Redesigning a minibinder against VPS28

The target is vacuolar protein sorting-associated protein 28 homolog (VPS28), a subunit of the ESCRT-I sorting complex. The site is a mostly helical surface, with small and nonpolar side chains in the middle and charged ones around them.

Target sequence: MLGASSTGSIGDVNPDLLQEVRLYENSVERERVDNMSELYAVLNALECLEKVFSRDCVAAKEYTAECSKLLVQYKVALRLVQCDIDEFVKKYRVECPAALERIREDRPITVKDDKGNTLKCIAEIVEMFITFLDQLKLNVRAVDELFPTLNELNVSISSMITLPDNFDAKLKVIQWHDKLKNMTASEEVTDEDARQMIFDLETAYNSFTRFLHNS

Starting minibinder, 68 residues: MTLEEIADKFLEELDKDDDSGYIFPAISQGFSEEELFYLLTEKILKKGNSKLFYKFFKIFFKRFIFKR

Folding the sequences together gives this model.
């Protein structure tokens, strides 16, 4: 596909060809073709970089710098072309599966996925689980004392993008968060609800810990 | 010519804004475009001059891909 072809581009510049390009909506069409050439170039460059890195032909530091630059250039080029990238790749027959994967993850393969601040989120989630359960076990029942911790737990666990959306611990936290959100600040959680919250959230915490050990 | 020598000459000509010809010698000698592209990528990254590599694909798109 990328082989040299016997098209009409073999170096003989015809003045009539230059005239035709200028007459054929030239300014706008030329800019779009140039923008498309940028997108084509970044896709191929990224794909080649991924292949060269996978074969240990380039050091990790140099790969990371170049991959990061190409990902930014991709976003700019895509914005200018404003196309469906899958249709572009199909139309121009760009074989770039590794490039598309890097684009989807939006990071060099050498850079850990830090979207959602995973380590920070885990620490906050664990702290909030322990704190909230301790509050309940110490007979704290007032909504205005319980809700702030539960709210922080809900925000933290919802921010962890590596958790599935339907993860059981996440759903349980949301369920109790919604219930306390609808209560007045001076209201107290009943002993029955507190006992159920302890059971549900201890179960959720154990499930979360098990998820961490298995990932 | 070796694939290394073809790659070096291609980069030299590309730096001068002359993109003619050196892919054809590699093909006629039985080297694949893929082998050449991997070697060019490595050389460009070692020089820290990704602009030449990028320039190659932009020119190739305009001359050979867009009109297909």
């Amino acid at each position: 596909m990328l082989g040299a072809s016997s098209t009409g581009s073999i170096g003989d510049v015809n003045p009539d060809l230059l005239q035709e390009v200028r007459l054929y909506e030239n300014s706008v069409e030329r800019e779009r073709v140039d923008n498309m050439s940028e997108l084509y170039a970044v896709l191929n460059a990224l794909e080649c970089l991924e292949k060269v890195f996978s074969r240990d032909c380039v050091a990790a530091k140099e790969y990371t710098a170049e991959c990061s630059k190409l990902l930014v250039q991709y976003k700019v080029a895509l914005r200018l072309v404003q196309c469906d990238i899958d249709e572009f790749v199909k139309k121009y027959r760009v074989e770039c599966p590794a490039a598309l994967e890097r684009i989807r993850e939006d990071r060099p393969i050498t850079v850990k996925d830090d979207k959602g601040n995973t380590l920070k989120c885990i620490a906050e989630i664990v702290e909030m689980f322990i704190t909230f359960l301790d509050q309940l076990k110490l007979n704290v029942r007032a909504v205005d004392e319980l809700f702030p911790t539960l709210n922080e737990l809900n925000v933290s666990i919802s921010s962890m993008i590596t958790l599935p959306d339907n993860f059981d611990a996440k759903l349980k936290v949301i369920q109790w968060h919604d219930k306390l959100k609808n209560m007045t600040a001076s209201e107290e959680v009943t002993d029955e609800d507190a006992r159920q919250m302890i059971f549900d959230l201890e179960t959720a915490y154990n499930s979360f810990t098990r998820f961490l050990h298995n990932s | 010519m070796t694939l290394e020598e073809i790659a070096d000459k291609f980069l030299e000509e590309l730096d001068k804004d002359d993109d003619s010809g050196y892919i054809f010698p590699a093909i006629s000698q039985g080297f694949s475009e893929e082998e050449l592209f991997y070697l060019l990528t490595e050389k460009i990254l070692k020089k820290g001059n990704s602009k030449l590599f990028y320039k190659f694909f932009k020119i190739f798109f305009k001359r050979f891909i867009f009109k297909r």

The binder meets this site mainly through helices 3 and 4. Every structure and binding outcome here is computed rather than measured. Each round makes substitutions in the best binder so far, called the parent.

Round 1. What's the verdict on E34D+F60M+I65M? Binder I65 rests against target Y40 and Y92, while E34 and F60 only graze the site.

Result: no real change is predicted, so the parent stays. The binder shifts, D34 has no lasting contact, and M60 and M65 only brush target Y40 and Y92, respectively. Close packing at 65 may be dispensable.

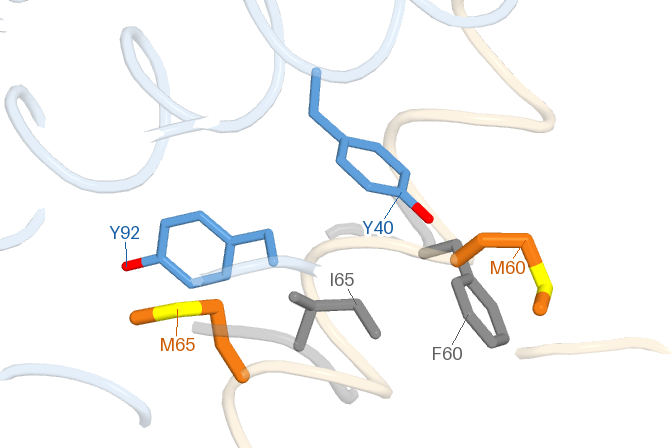
I65M and F60M near target Y40 and Y92, with the parent overlaid on the new pose (old side chains gray, new orange, target blue). Here and below, any dashes link polar atoms that lie close in one sampled model; the text goes by what most predictions agree on, which may be fewer bonds.

Round 2. Does E33N+Y54W improve, impair or maintain binding? Binder E33 is off the interface. Y54 hydrogen-bonds to target E38 and touches A41, V42, L70 and Q73.

Result: it likely maintains binding, and is not kept. W54 loses the hydrogen bond and target L70 but retains the other contacts, suggesting the tyrosine hydroxyl is not essential.

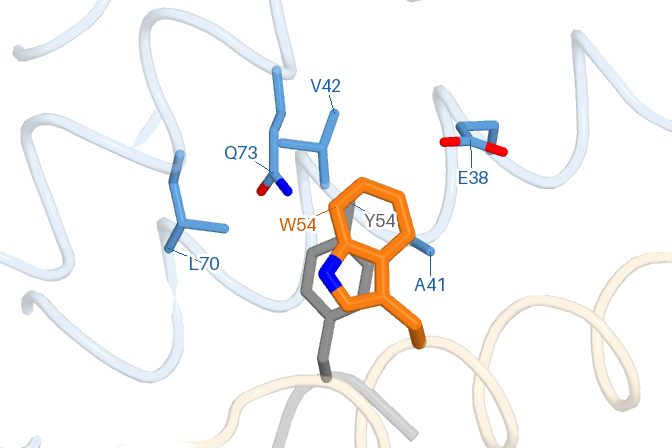
Y54W with target E38, A41, V42, L70 and Q73.

Round 3. Does F24I+F61V+F64Q damage the interface? Binder F61 lies against target M36, S37, Y40 and Y92. F64 grazes target S9, and F24 has no regular partner.

Result: yes, predicted binding suffers, and the parent stays. The variant cannot be placed reliably. Valine may be too small to replace the ring at 61, though the other substitutions could contribute.

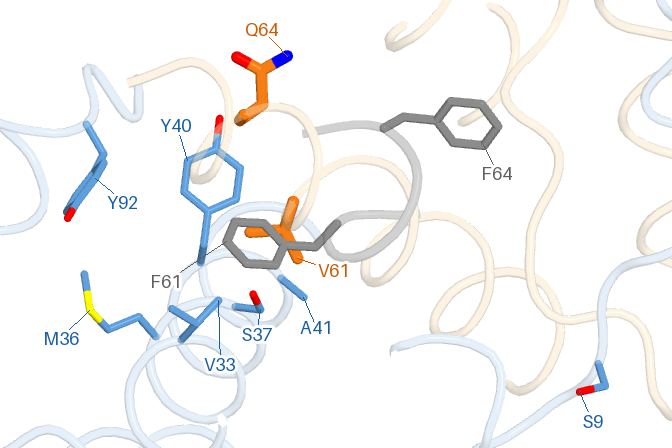
F61V and F64Q with target S9, M36, S37, Y40 and Y92.

Round 4. Would Y38L+E42V be preferred over the parent? On binder helix 3, Y38 leans on target R55 and E42 brushes target C57.

Result: yes, it is predicted to bind better and becomes the parent. L38 meets target K51, V52 and R55, and V42 also reaches V52. Binder E34 gains a salt bridge to target K51, while Y54 loses its packing against target E38. Together, the new aliphatic side chains probably give target V52 better nonpolar cover.

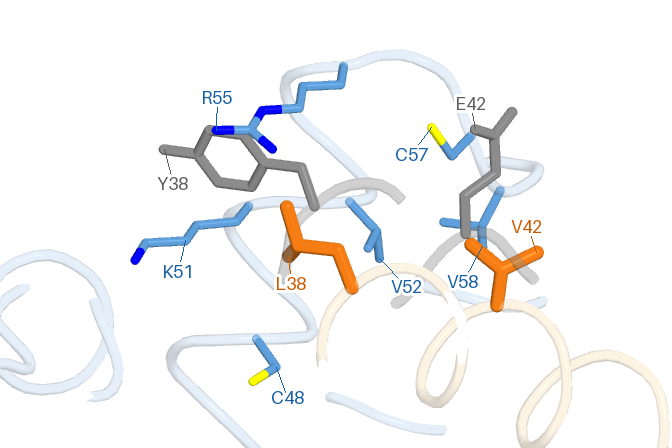
Y38L and E42V with target K51, V52, R55 and C57.

Round 5. How does L38I+K62A+F64S fare? Binder L38 holds those helix 3 contacts, K62 forms a salt bridge with target D34, and F64 now touches target V13.

Result: unfavorably, with weaker predicted binding and no trustworthy pose. The parent stays. Alanine cannot form the salt bridge, and isoleucine's branch near the backbone may fit poorly, but neither effect is isolated.

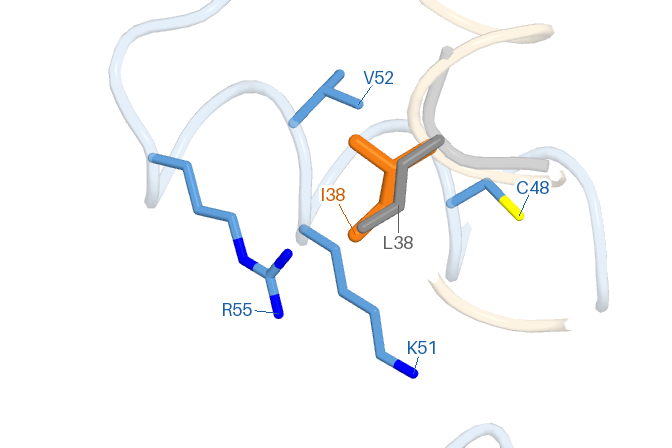
L38I with target C48, K51, V52 and R55.

Round 6. Will E33F+F57E+K62R help, hurt or preserve binding? Binder F57, on helix 4, covers target L2, Y40, A41, N44 and C48. K62 pairs with target D34, and E33 remains off the site.

Result: it likely hurts, and is dropped. R62 keeps the salt bridge, but E57 reaches only target A41 and N44, and several contacts elsewhere disappear. A carboxylate is probably costly to bury on this largely nonpolar patch.

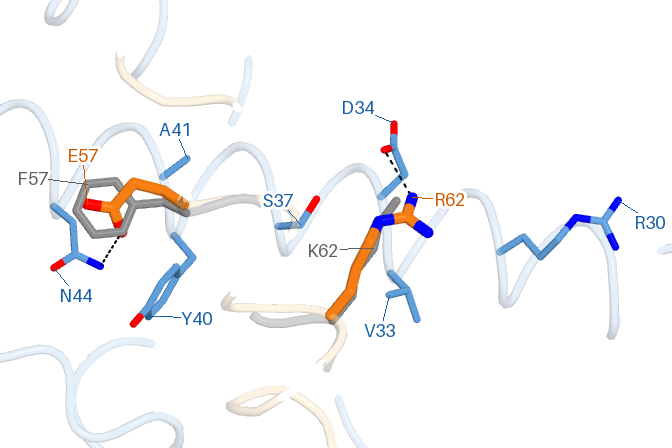
F57E and K62R with target D34, S37, Y40, A41 and N44.

Round 7. Does F24E+Y54T+F60A harm the interface? Binder Y54 now touches target V42, A45 and L70 and hydrogen-bonds to Q73. F60 skims target Y40, and F24 has no partner.

Result: no, binding likely holds, and the parent stays. T54 touches only target A41, but the binder shifts, bringing its V42 onto target C57 and its F53 onto target L49 and E66. These gains may offset the missing ring.

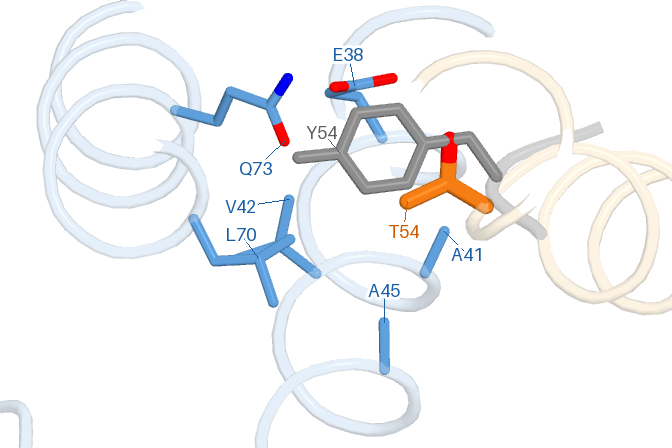
Y54T with target A41, V42, A45, L70 and Q73.

Round 8. Would E33G+K58Y engage the target better? Binder K58 touches target S37 and forms a salt bridge with E38. Binder E33 has no stable contact.

Result: no, the parent is predicted to bind far better and stays. No dependable pose emerges. Tyrosine removes the charge facing target E38, while glycine may destabilize helix 3.

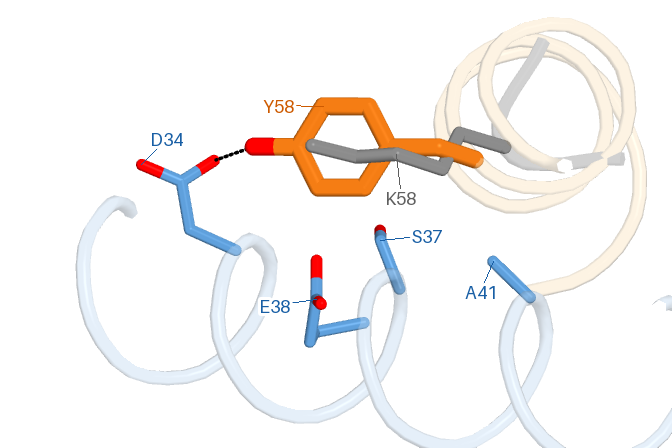
K58Y with target D34, S37, E38 and A41.

Round 9. What's the verdict on E35D+Y54T+K58R? Binder E35 is off the interface, Y54 hydrogen-bonds to target Q73, and K58 pairs with target E38.

Result: favorable, with stronger predicted binding, so all three carry forward. T54 again touches only target A41, and D35 stays clear. R58 keeps lysine's contacts and adds packing against target E38. Its broad charged group may suit that acid, though the gain belongs to the set.

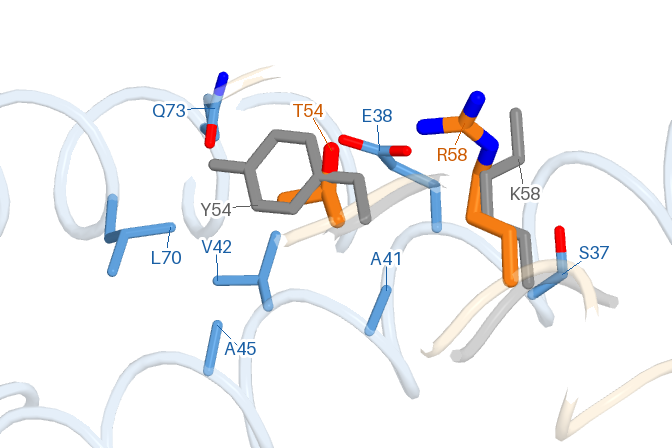
Y54T and K58R with target S37, E38, A41 and Q73.

Round 10. Does F53A+F66K improve, impair or maintain binding? Binder F53 sits on target A45 and C48. F66, in the loop after helix 4, covers target V33, M36 and Y92.

Result: it likely impairs binding severely, and is dropped. The variant has no reliable placement. Either substitution could strip nonpolar cover from the site, one by shrinking a side chain and the other by adding charge.

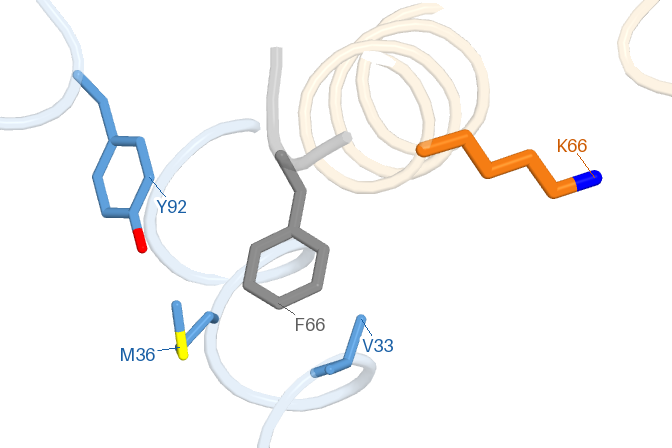
F66K overlaid on the parent's pose, with target V33, M36 and Y92.

Round 11. Does F31Y+F53L+F64Y damage the interface? Of these binder residues, only F53 currently has steady partners, target A45 and C48.

Result: no, it likely benefits binding, and becomes the parent. L53 keeps target A45 and trades C48 for E66, while neither tyrosine engages the target. Leucine seems to supply enough nonpolar bulk, but the contacts leave the gain unexplained.

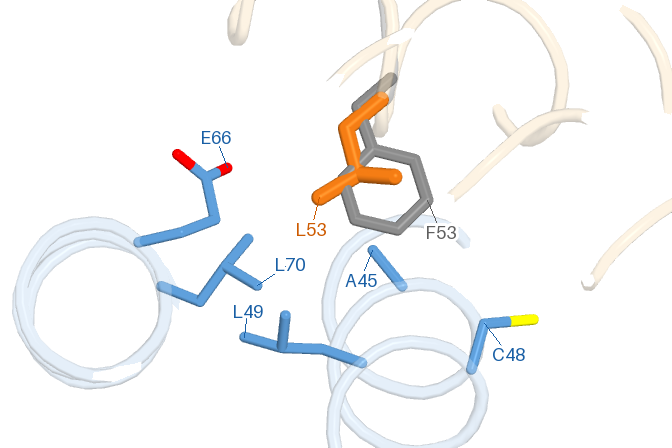
F53L with target A45, C48, L49, E66 and L70.

Round 12. Would L45V+F57S+F61M be preferred? Binder L45 touches target V58 and E66. F57 spans the target helix from Y40 to C48, and F61 covers target M36, S37, Y40 and Y92.

Result: no, the parent is predicted to bind far better and stays. In a shifted pose, V45 adds target E62. S57 hydrogen-bonds to target N44 but loses Y40, A45 and C48, and M61 loses target M36 and Y92. The new bond probably cannot repay the lost packing.

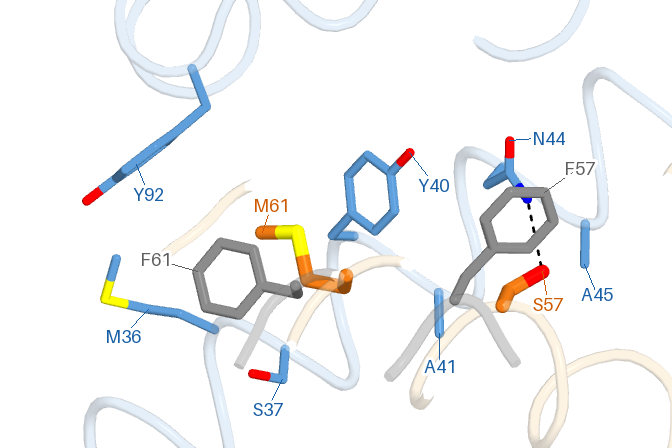
F57S and F61M with target M36, Y40, N44, A45 and Y92.

Round 13. How does F37L+L45F+K62Q fare? Binder F37 grazes target C48, L45 meets target V58 and E66, and K62 pairs with target D34.

Result: no real change is predicted, so the parent stays. L37 settles against target C48, and F45 trades target V58 for L49. Q62 hydrogen-bonds to target D34 and S37, perhaps making up for the salt bridge.

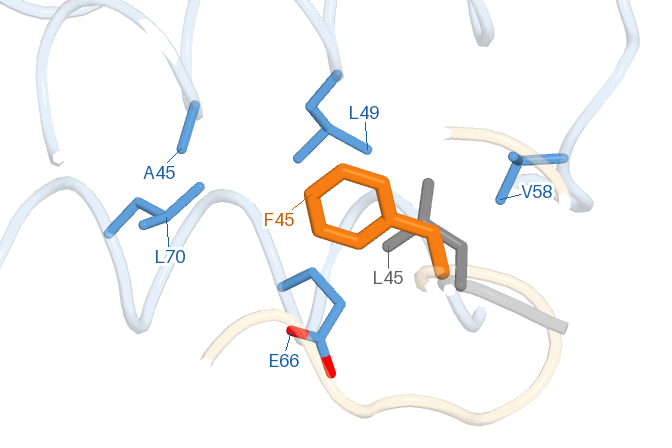
L45F with target L49, V58 and E66, the parent overlaid on the new pose.

Round 14. Will L38I+F57V help, hurt or preserve binding? Binder L38 touches target C48, K51 and V52, and F57 covers target Y40, A41, N44, A45 and C48.

Result: it likely hurts greatly, gives no credible pose, and is dropped. Both new side chains branch near the backbone, which may compromise helix stability or fit, and valine lacks phenylalanine's reach.

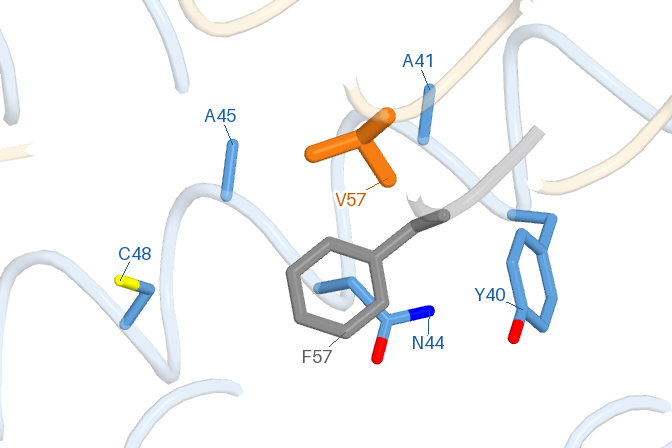
F57V with target Y40, A41, N44, A45 and C48.

Round 15. Does F10V+I44A harm the interface? Neither binder F10, on helix 1, nor I44, on helix 3, steadily touches the target.

Result: no, predicted binding improves greatly, and both carry forward. The new residues also stay off the target, and binder L45 loses target V58. The contacts do not explain the gain, which might reflect repacking within the binder.

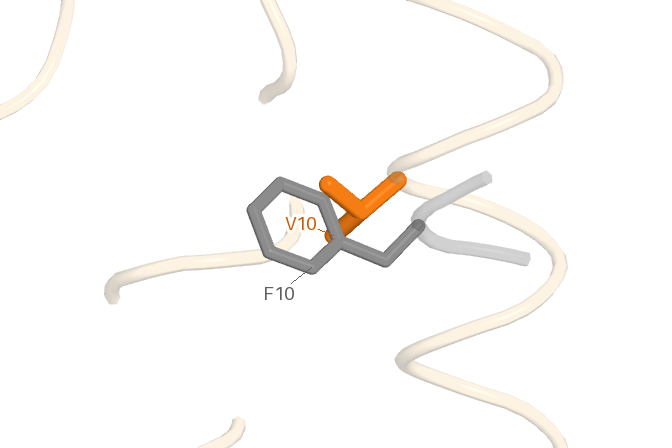
F10V, with no target residue close enough to draw.

Round 16. Would E4S+L45I be preferred over the parent? Binder E4 is off the interface, and L45 rests against target E66.

Result: no, neither is predicted to bind better, so the parent stays. I45 touches target V58, E62 and E66, and binder K46 gains a salt bridge to target E62. Extra contacts here seem to add little.

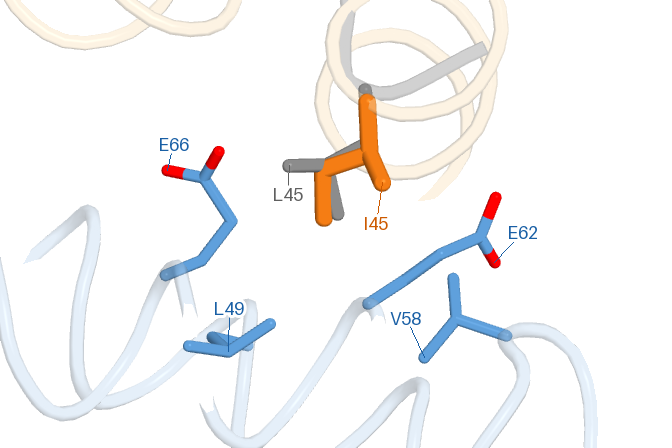
L45I with target L49, V58, E62 and E66.

Round 17. What's the verdict on S50A+F57L+I65L? Binder S50 hydrogen-bonds to target E66 and K69, F57 holds its central patch, and I65 touches target Y40 and Y92.

Result: no real change is predicted, so the parent stays. A50 touches target E66 without the hydrogen bonds, L65 retains only target Y40, and L57 keeps the patch except target C48. Leucine appears large and nonpolar enough to stand in for the ring.

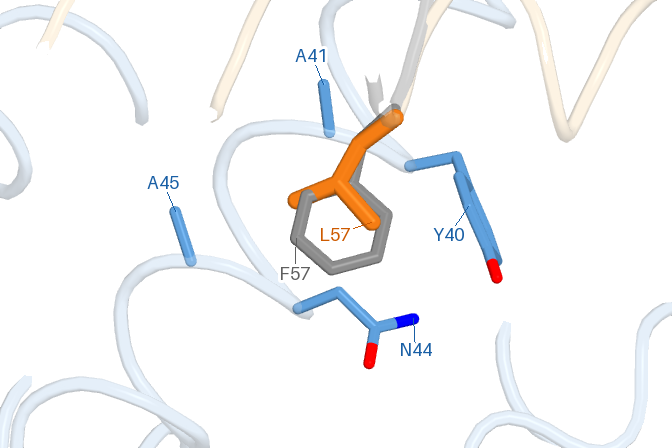
F57L with target Y40, A41, N44 and A45, the parent overlaid on the new pose.

The best design is the one from round 15, predicted to bind far better than the start. It carries F10V+F31Y+E35D+Y38L+E42V+I44A+F53L+Y54T+K58R+F64Y.

Final sequence: MTLEEIADKVLEELDKDDDSGYIFPAISQGYSEEDLFLLLTVKALKKGNSKLLTKFFRIFFKRYIFKR

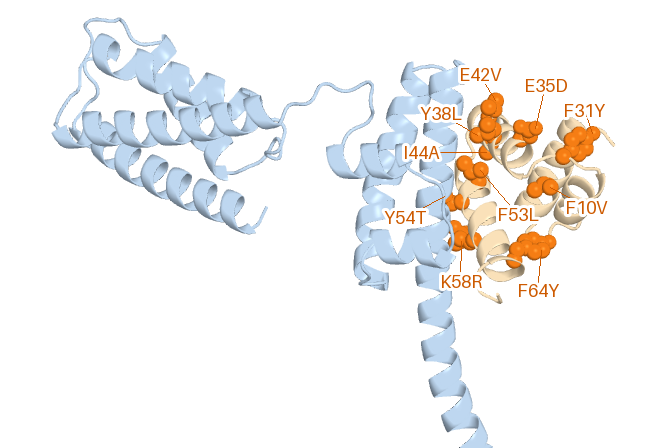
The final complex, target pale blue and binder pale orange, with substituted side chains as orange spheres.

The predictions favor a nonpolar binder face with well-placed charges, though substitutions always came in groups, so each position's role is inferred. On helix 4, they favor phenylalanine or leucine at 57 over target Y40, A41 and A45, leucine at 53, and phenylalanine at 61, which joins loop residue F66 over target M36 and Y92. On helix 3, L38, T41 and V42 surround target V52. Around this packing, binder R58 pairs with target E38, K62 with target D34, and E34 with target K51 and R55.

Binder positions 45, 50, 54 and 65 look more forgiving, glutamine can serve at 62, and smaller side chains at 10 and 44 are favored together despite making no steady target contact. The predictions argue against small or charged residues at 57 and, less directly, against isoleucine at 38, alanine at 53, and losing the positive charge at 58 or the rings at 61 and 66.